# Reading a minibinder's interface with ribosome-binding factor A

The starting design was a helical minibinder of 77 residues, which lay with its second and third helices against ribosome-binding factor A from an Acidobacteriota bacterium. All the structures and binding effects described here were predicted by computation, and none was measured.

Target sequence: MLMPAPPHRHERLSDQVRDEVAELVAAELKDPRIGLATVTGVELSPDYRHVLALVTVLGEAEEQKRTLEGLESAAGFVAHELARRLRLRRMPEVVFALDRDAQEAERVDALLREMKGKP

Starting binder sequence: MSEVERTVERYIRTFRGTPGGPDFARKLRRVLAKYERLVAANAGSSAAVIREIERPALLVLDGLVAIHIRSLARAAQ

Backbone model:
Amino acid sequence: MLMPAPPHRHERLSDQVRDEVAELVAAELKDPRIGLATVTGVELSPDYRHVLALVTVLGEAEEQKRTLEGLESAAGFVAHELARRLRLRRMPEVVFALDRDAQEAERVDALLREMKGKP
Amino acid sequence: MSEVERTVERYIRTFRGTPGGPDFARKLRRVLAKYERLVAANAGSSAAVIREIERPALLVLDGLVAIHIRSLARAAQ
Repeated sequence: MLMPAPPHRHERLSDQVRDEVAELVAAELKDPRIGLATVTGVELSPDYRHVLALVTVLGEAEEQKRTLEGLESAAGFVAHELARRLRLRRMPEVVFALDRDAQEAERVDALLREMKGKP
Repeated sequence: MSEVERTVERYIRTFRGTPGGPDFARKLRRVLAKYERLVAANAGSSAAVIREIERPALLVLDGLVAIHIRSLARAAQ
């Protein structure tokens, strides 16, 4: 069982968690409610017990809701796989959320382009 | 043949001989299957809607390639 990483190595574990979650969401979870979802970020708590996975999902609110429900149903499986693949001493708690900041940033960029015109 | 399918076939060929290549191919085909189901579910929609499905699918594929390359680099050490 590996000791918790030093503070300077938290970023490396977070990158590994992001890769594993992205791979699971993209290609390994079998719930048919889970369509195409892009993992845009992962936040790993300092004690490594909590993982927040941020996703963007195609479609309107209903389609986003269906995908989130599938991901939430799979959260325990994802936590188990993370612990197994990364050899974590304890299973983390995994939570999925829509990446609303990415959606907001894109809206602001679009408004700025309209004001300045295209190159 | 869609841009997504063409990309999947290209990536399968590119990485066929690498450690984990068959497993990687399976993952790429799972993304293709998800894409095809979404396109079928939107068959009456405009070409613009279909293209909006294509772009995220291509991004997911590129992400899986990056993960595979990092895995190969780790295995080589």

On helix 2, the binder's K27 formed salt bridges with the target's E23 and E28, while R30 and K34 made hydrogen bonds to the target's backbone. Binder V31 rested on target A26, and binder L38 on the loop residue L36. Along helix 3, I53 and P56 met the target's L58, and V60, L64 and I67 lined the target helix that carries A26, E23 and D19. Binder R70 finished that row with a salt bridge to D19.

Each mutant carried a single swap and was compared with the template, meaning the best design up to that point.

## Along the target's acidic helix

The first mutant, K34N on the binder's helix 2, was a far poorer predicted binder. Lysine had reached the backbone of target V25 and A26 to form hydrogen bonds, and had also lain against L36. Asparagine only grazed A26, and farther away binder I53 lost touch with target L58. Although asparagine can donate hydrogen bonds, it was probably too short to deliver them here.

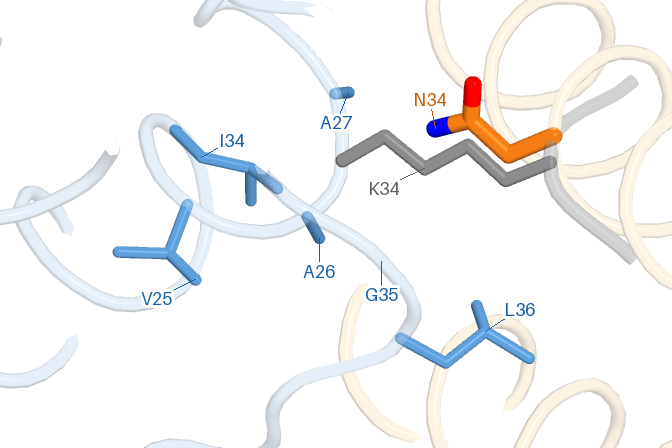
The binder's K34N swap near target V25, A26, G35 and L36, with the old side chain in gray, the new one in orange and the target's residues in blue. Here and below, any dashes link polar atoms that lie close in one sampled model; some don't hold up in repeat predictions, and the text doesn't count them.

With V60E on helix 3, predicted affinity fell steeply. Valine had sat against the methyl group of target A26, whereas the glutamate mutant could not be placed reliably, so its contacts are unknown. A likely cause is the cost of pushing a negative charge into a nonpolar contact on an already acidic helix.

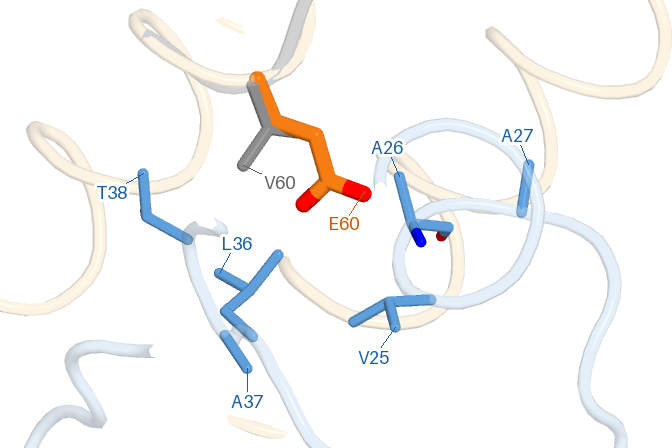
V60E, with the mutant laid onto the template's pose, near target V25, A26, A27 and L36.

R70N, farther along helix 3, was inferior by the score. Arginine's salt bridge with target D19 gave way to a glancing contact from asparagine, which offers neither a positive charge nor the same reach.

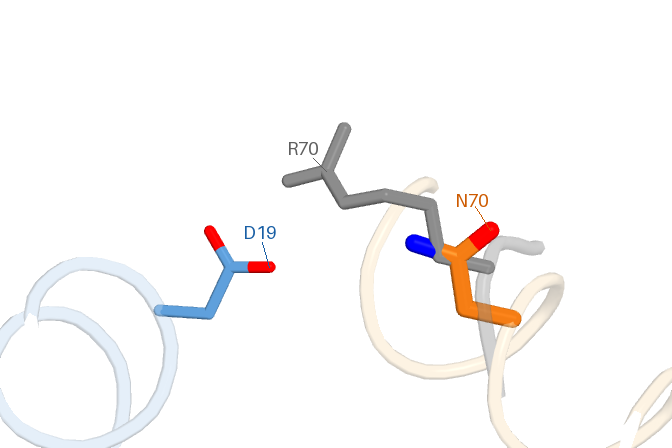
The binder's R70N swap beside target D19.

The predicted effect of R30G on helix 2 was negative. Arginine had leaned on target A27 and hydrogen-bonded to the backbone of A27 and L29. Glycine kept no lasting contact, and the neighboring V31 came away from target A26. New interactions elsewhere, from binder K34 to the backbone of target G35 and from binder E52 to target R113, evidently did not compensate, and E52 also came near the like-charged E106. Glycine's tendency to loosen helices may have added to the cost.

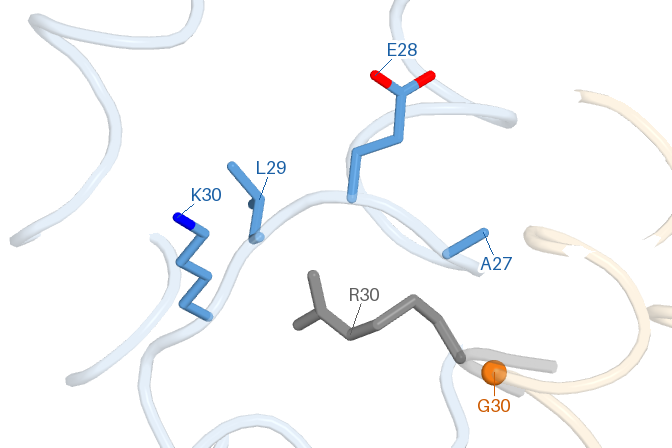
R30G on the binder, with target A27, E28, L29 and K30.

A large side chain at the same position, R30W, gave a poorer predicted binder. The binder adopted a different pose, in which tryptophan lay on target L36 and the old contacts with A27 and L29 were gone. The bulky ring may have been hard to accommodate in the original arrangement.

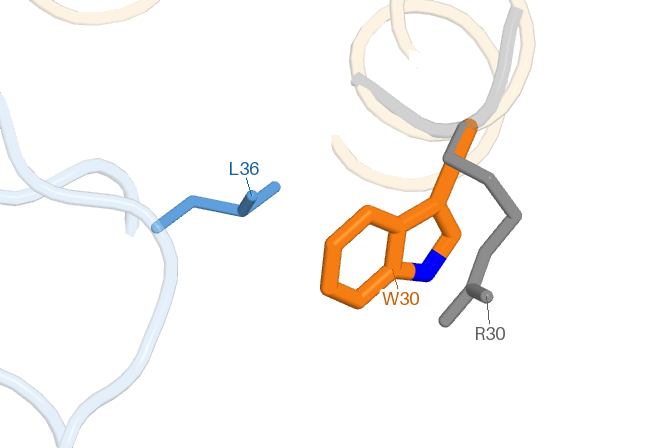
R30W near target L36, with the old binder laid onto the new pose.

## The L36 loop and the helix beside it

Predicted affinity rose with L38I on helix 2, and this mutant became the template. Leucine had touched target L36, while isoleucine covered both G35 and L36. Helix 3 gained contacts too: binder A57 met L36, and E52 formed a salt bridge with target R113, though it also approached the negative E106. Isoleucine is the same size as leucine but branches closer to the backbone, and that shape seems to have let both helices settle more closely against the target.

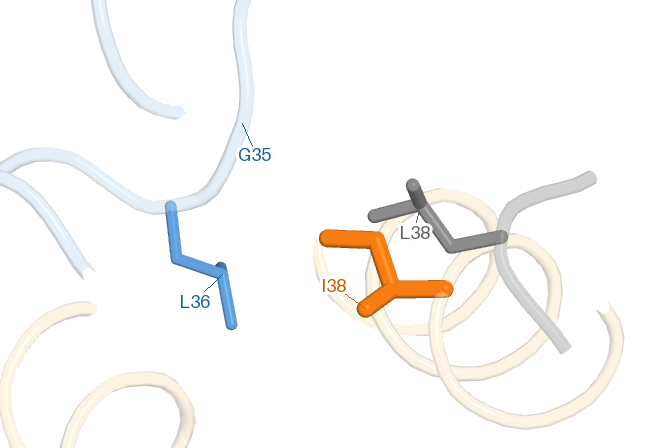
The binder's L38I swap beside target G35 and L36.

I67N on helix 3 had a strongly negative predicted effect. Isoleucine had lain against target D19 and E23, and asparagine instead hydrogen-bonded to E23 and to the backbone of D19. Binder L64 picked up target A27, but binder R55, A57 and V60 lost their respective contacts with R113, L36 and A26. Even acidic residues have nonpolar carbons to rest against, and the new hydrogen bonds were apparently a poor trade for close packing along the helix.

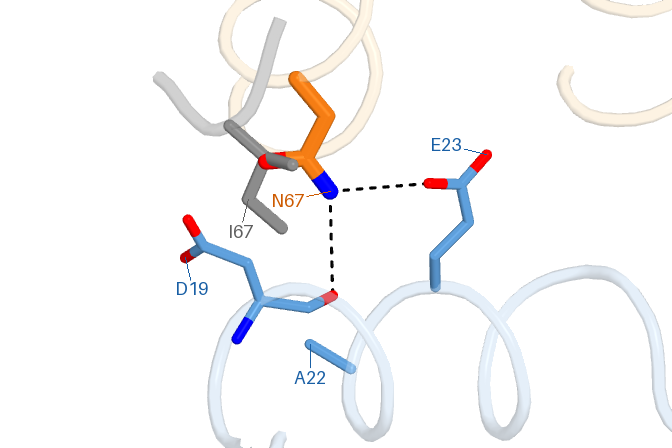
I67N on the binder, with target D19, A22 and E23.

The charge reversal R37E on helix 2 was inferior by the score. Arginine had only brushed target P32 and I34, and glutamate made no consistent contact, so local contacts explain little. The effect may have been indirect, since the binder's E52 no longer paired with target R113 and its A57 left target L36.

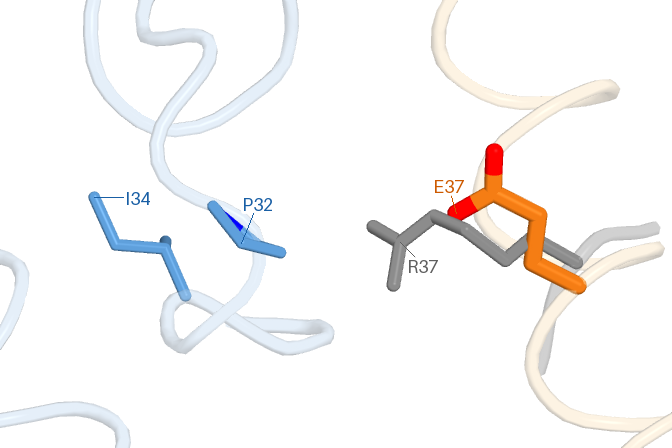
The binder's R37E swap near target P32 and I34.

R70L made a much poorer predicted binder. Leucine cannot form the salt bridge that arginine had made with target D19, and the mutant had no dependable modelled position on the target. Together with R70N, this suggested that an uncharged side chain serves poorly opposite D19, whether polar or hydrophobic.

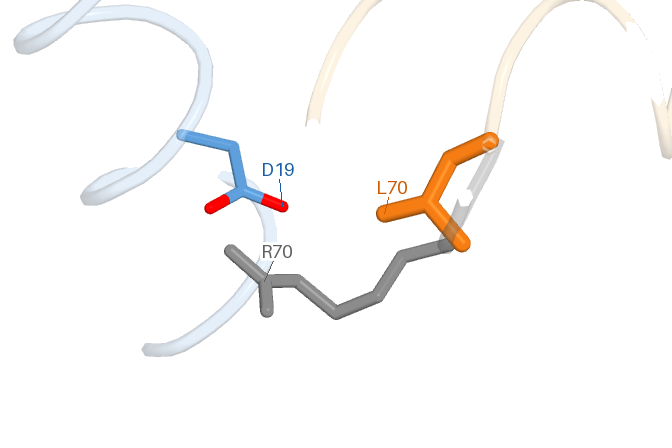
R70L on the binder, with target D19.

R30I left predicted affinity about the same, and the template was kept. In this template, binder R30 rested on target A27 without its earlier backbone hydrogen bonds, and sat close to the positive charge of target K30. Isoleucine preserved the A27 contact and removed the charge. As glycine and tryptophan had both lost A27, that contact may matter more than the charge at this position.

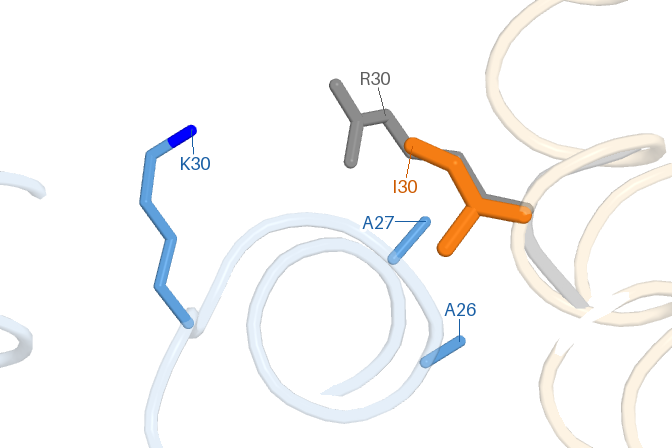
The binder's R30I swap near target A26, A27 and K30.

## Charged positions around the rim

Predicted affinity fell sharply with E52L on helix 3. Glutamate had formed a salt bridge with target R113 while lying near the like-charged E106. Leucine made only faint contact with target L58, and binder A57 lost its hold on L36. The attraction to R113 was apparently worth more than any relief from E106, perhaps because it helped position this end of the helix.

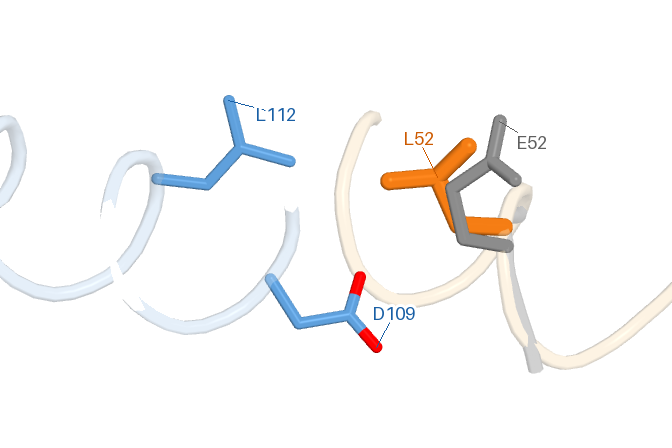
E52L near target D109 and L112, with the old binder laid onto the new pose.

On helix 2, K27V had a negative predicted effect. Valine still touched target E23 and A27, but lysine's salt bridge to E23 was gone. Binder I67 also lost contact with E23, and binder R55 with target R113. The cause could have been the missing charge or valine's short, branched shape, and this mutant alone could not separate them.

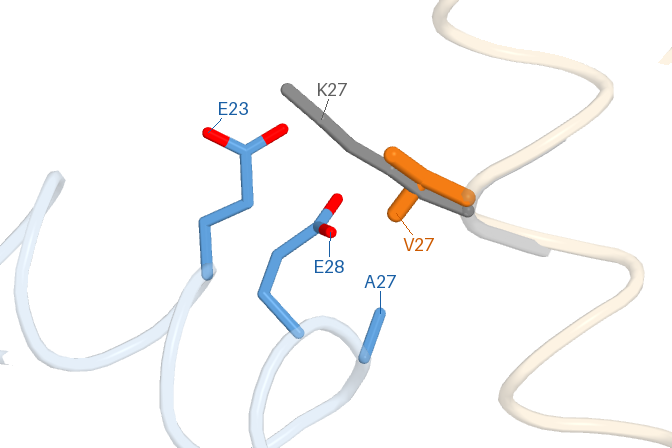
K27V on the binder, with target E23, A27 and E28.

The conservative swap R70K yielded a poorer predicted binder. Lysine kept the salt bridge with target D19, and the only contact lost was a distant one, between binder R55 and target R113. The contacts do not fully explain the result, but charge alone seems insufficient here. Arginine's longer side chain and flat guanidinium group may meet the carboxylate with better geometry.

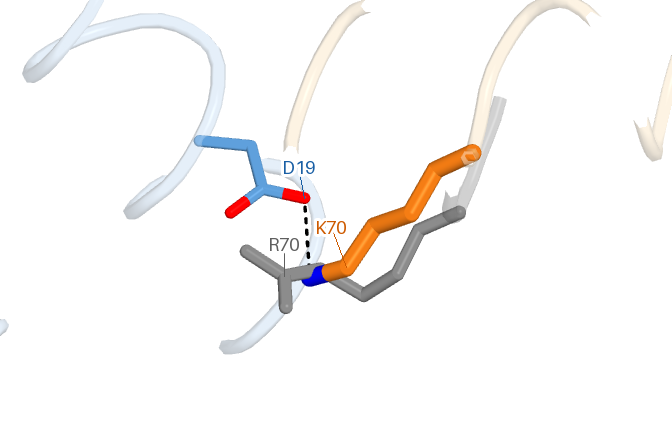
The binder's R70K swap next to target D19.

R37Y was inferior to the template by the score. Tyrosine did not keep even arginine's light touch on target P32 and I34. As with R37E, the binder also lost the salt bridge from E52 to R113 and the contact from A57 to L36. The same losses from such different replacements suggest that R37 helps maintain the binder's seating, though how is unclear.

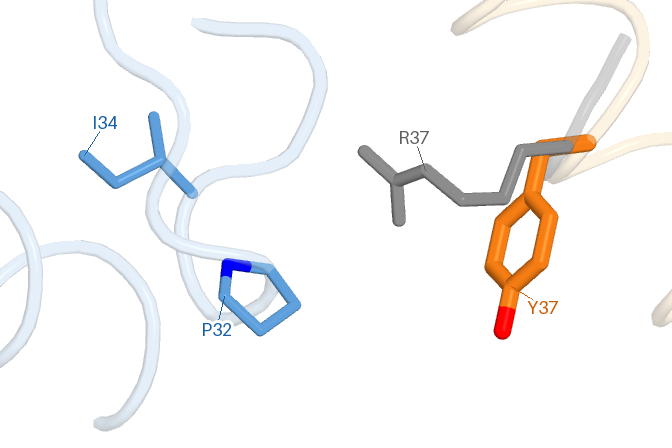
R37Y on the binder, with target P32 and I34.

S71R on helix 3 produced a better predicted binder, and it joined L38I in the template. Serine had made no regular contact with the target, whereas arginine reached E20 and E23 and formed salt bridges with both. It also came near the target's positive R85, but the acidic partners appear to have outweighed that repulsion.

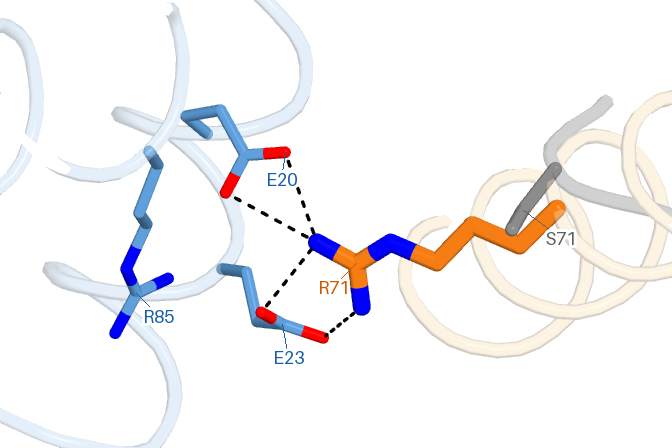
The binder's S71R swap with target E20, E23 and R85.

## The target's strands and the flanks of its acidic helix

The predicted effect of P56W on helix 3 was positive, and the swap was carried forward. In the template, proline only skimmed target L58. Tryptophan spread across the strand residues A37, T38, T56 and V57 and the adjoining loop residues L36 and L58. Its broad ring probably covered surface that proline could not reach. Removing a proline may also have steadied the helix, although this mutant did not isolate that effect.

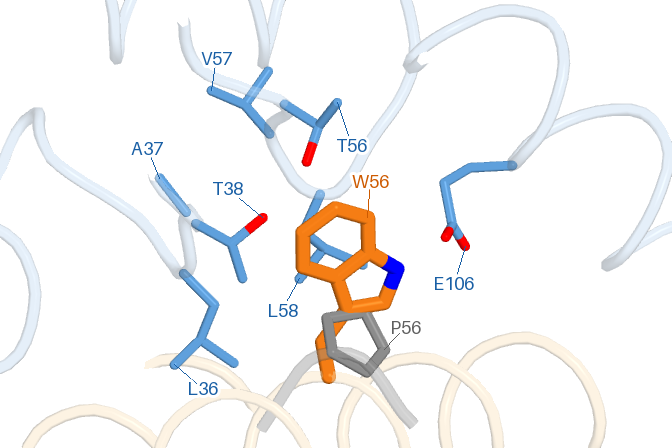
P56W on the binder, with target L36, A37, T38, T56, V57 and L58.

K27Y was about level with the template by the score and was not adopted. Tyrosine lay against target E23, A27 and E28 as lysine had, but without the salt bridges to E23 and E28. Binder R30 gained a salt bridge with E28, while binder R71 lost its bridge to E23 and binder W56 lost contact with T38. Set beside K27V, which was made on an earlier template, this suggests that position 27 can do without a charge if the side chain is large enough, perhaps helped by R30 taking over a partner.

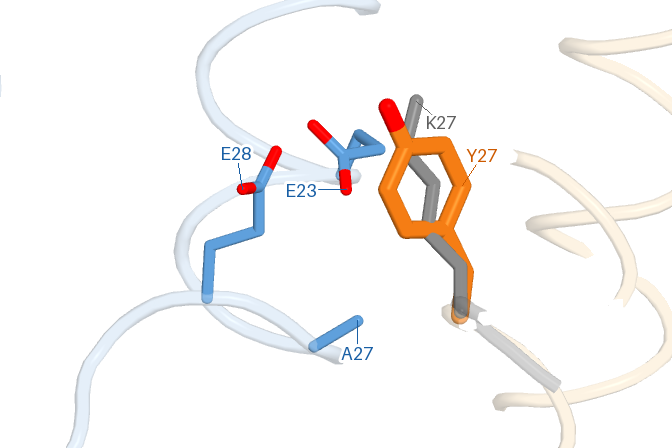
The binder's K27Y swap beside target E23, A27 and E28.

Predicted affinity was essentially unchanged by R74G, near the end of helix 3, so the template kept its arginine. That side chain had made only marginal contact with target Q16, and glycine made none that persisted. There was probably little to lose this far out on the interface.

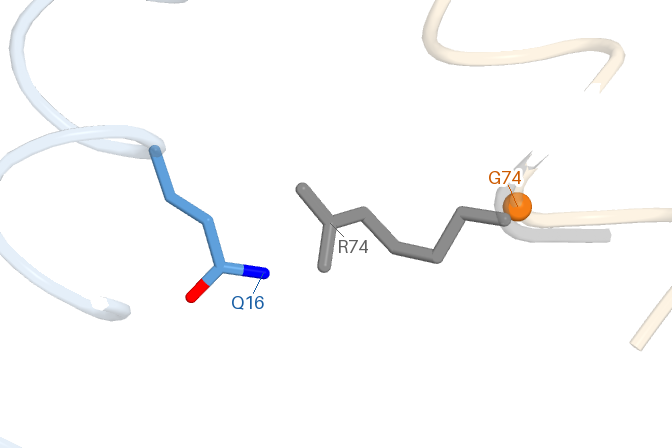
R74G on the binder, with target Q16.

## The interface as a whole

The best design combined L38I, S71R and P56W. It was a far better predicted binder than the starting design, and its interface was modelled with confidence.

Final binder sequence: MSEVERTVERYIRTFRGTPGGPDFARKLRRVLAKYERIVAANAGSSAAVIREIERWALLVLDGLVAIHIRRLARAAQ

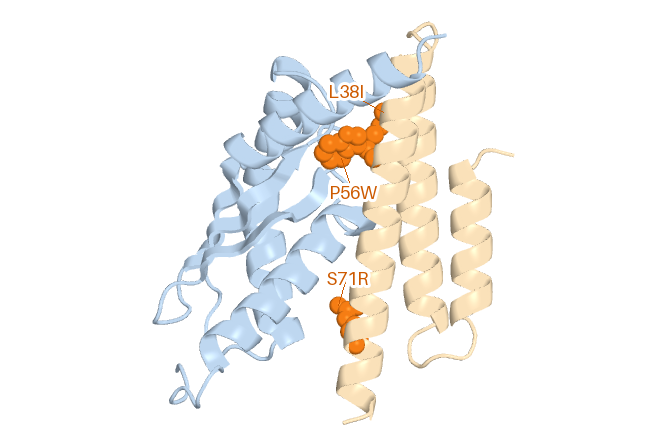
The whole final complex, with the target in pale blue, the binder in pale orange and the side chains from L38I, P56W and S71R as orange spheres.

The predictions favor a binder with a nonpolar center shaped to the target. That means isoleucine at binder position 38 against the G35 and L36 loop, tryptophan at 56 across the strands, and hydrophobic side chains at 60 and 67 along the acidic helix. Binder A57 and L64 belonged to the same surface but were never varied. Beside this center, position 34 appears to need a long hydrogen-bond donor such as lysine to reach the target's backbone.

Around the rim, the predictions favor matched charges: arginine at binder position 70 for target D19, arginine at 71 for E20 and E23, and glutamate at 52 for R113. Arginine was also preferred at 37, despite its slight contact. There was more freedom at 27, which accepted lysine or tyrosine, at 30, which accepted arginine or isoleucine, and at 74, where glycine did about as well as arginine.

The swaps to avoid most, by these predictions, are those that put a charged or polar group at 60 or 67, shorten the donor at 34, or replace the salt bridge at 52 or 70 with a hydrophobic side chain. Valine at 27, glycine or tryptophan at 30, and even lysine at 70 carried smaller but clear predicted costs.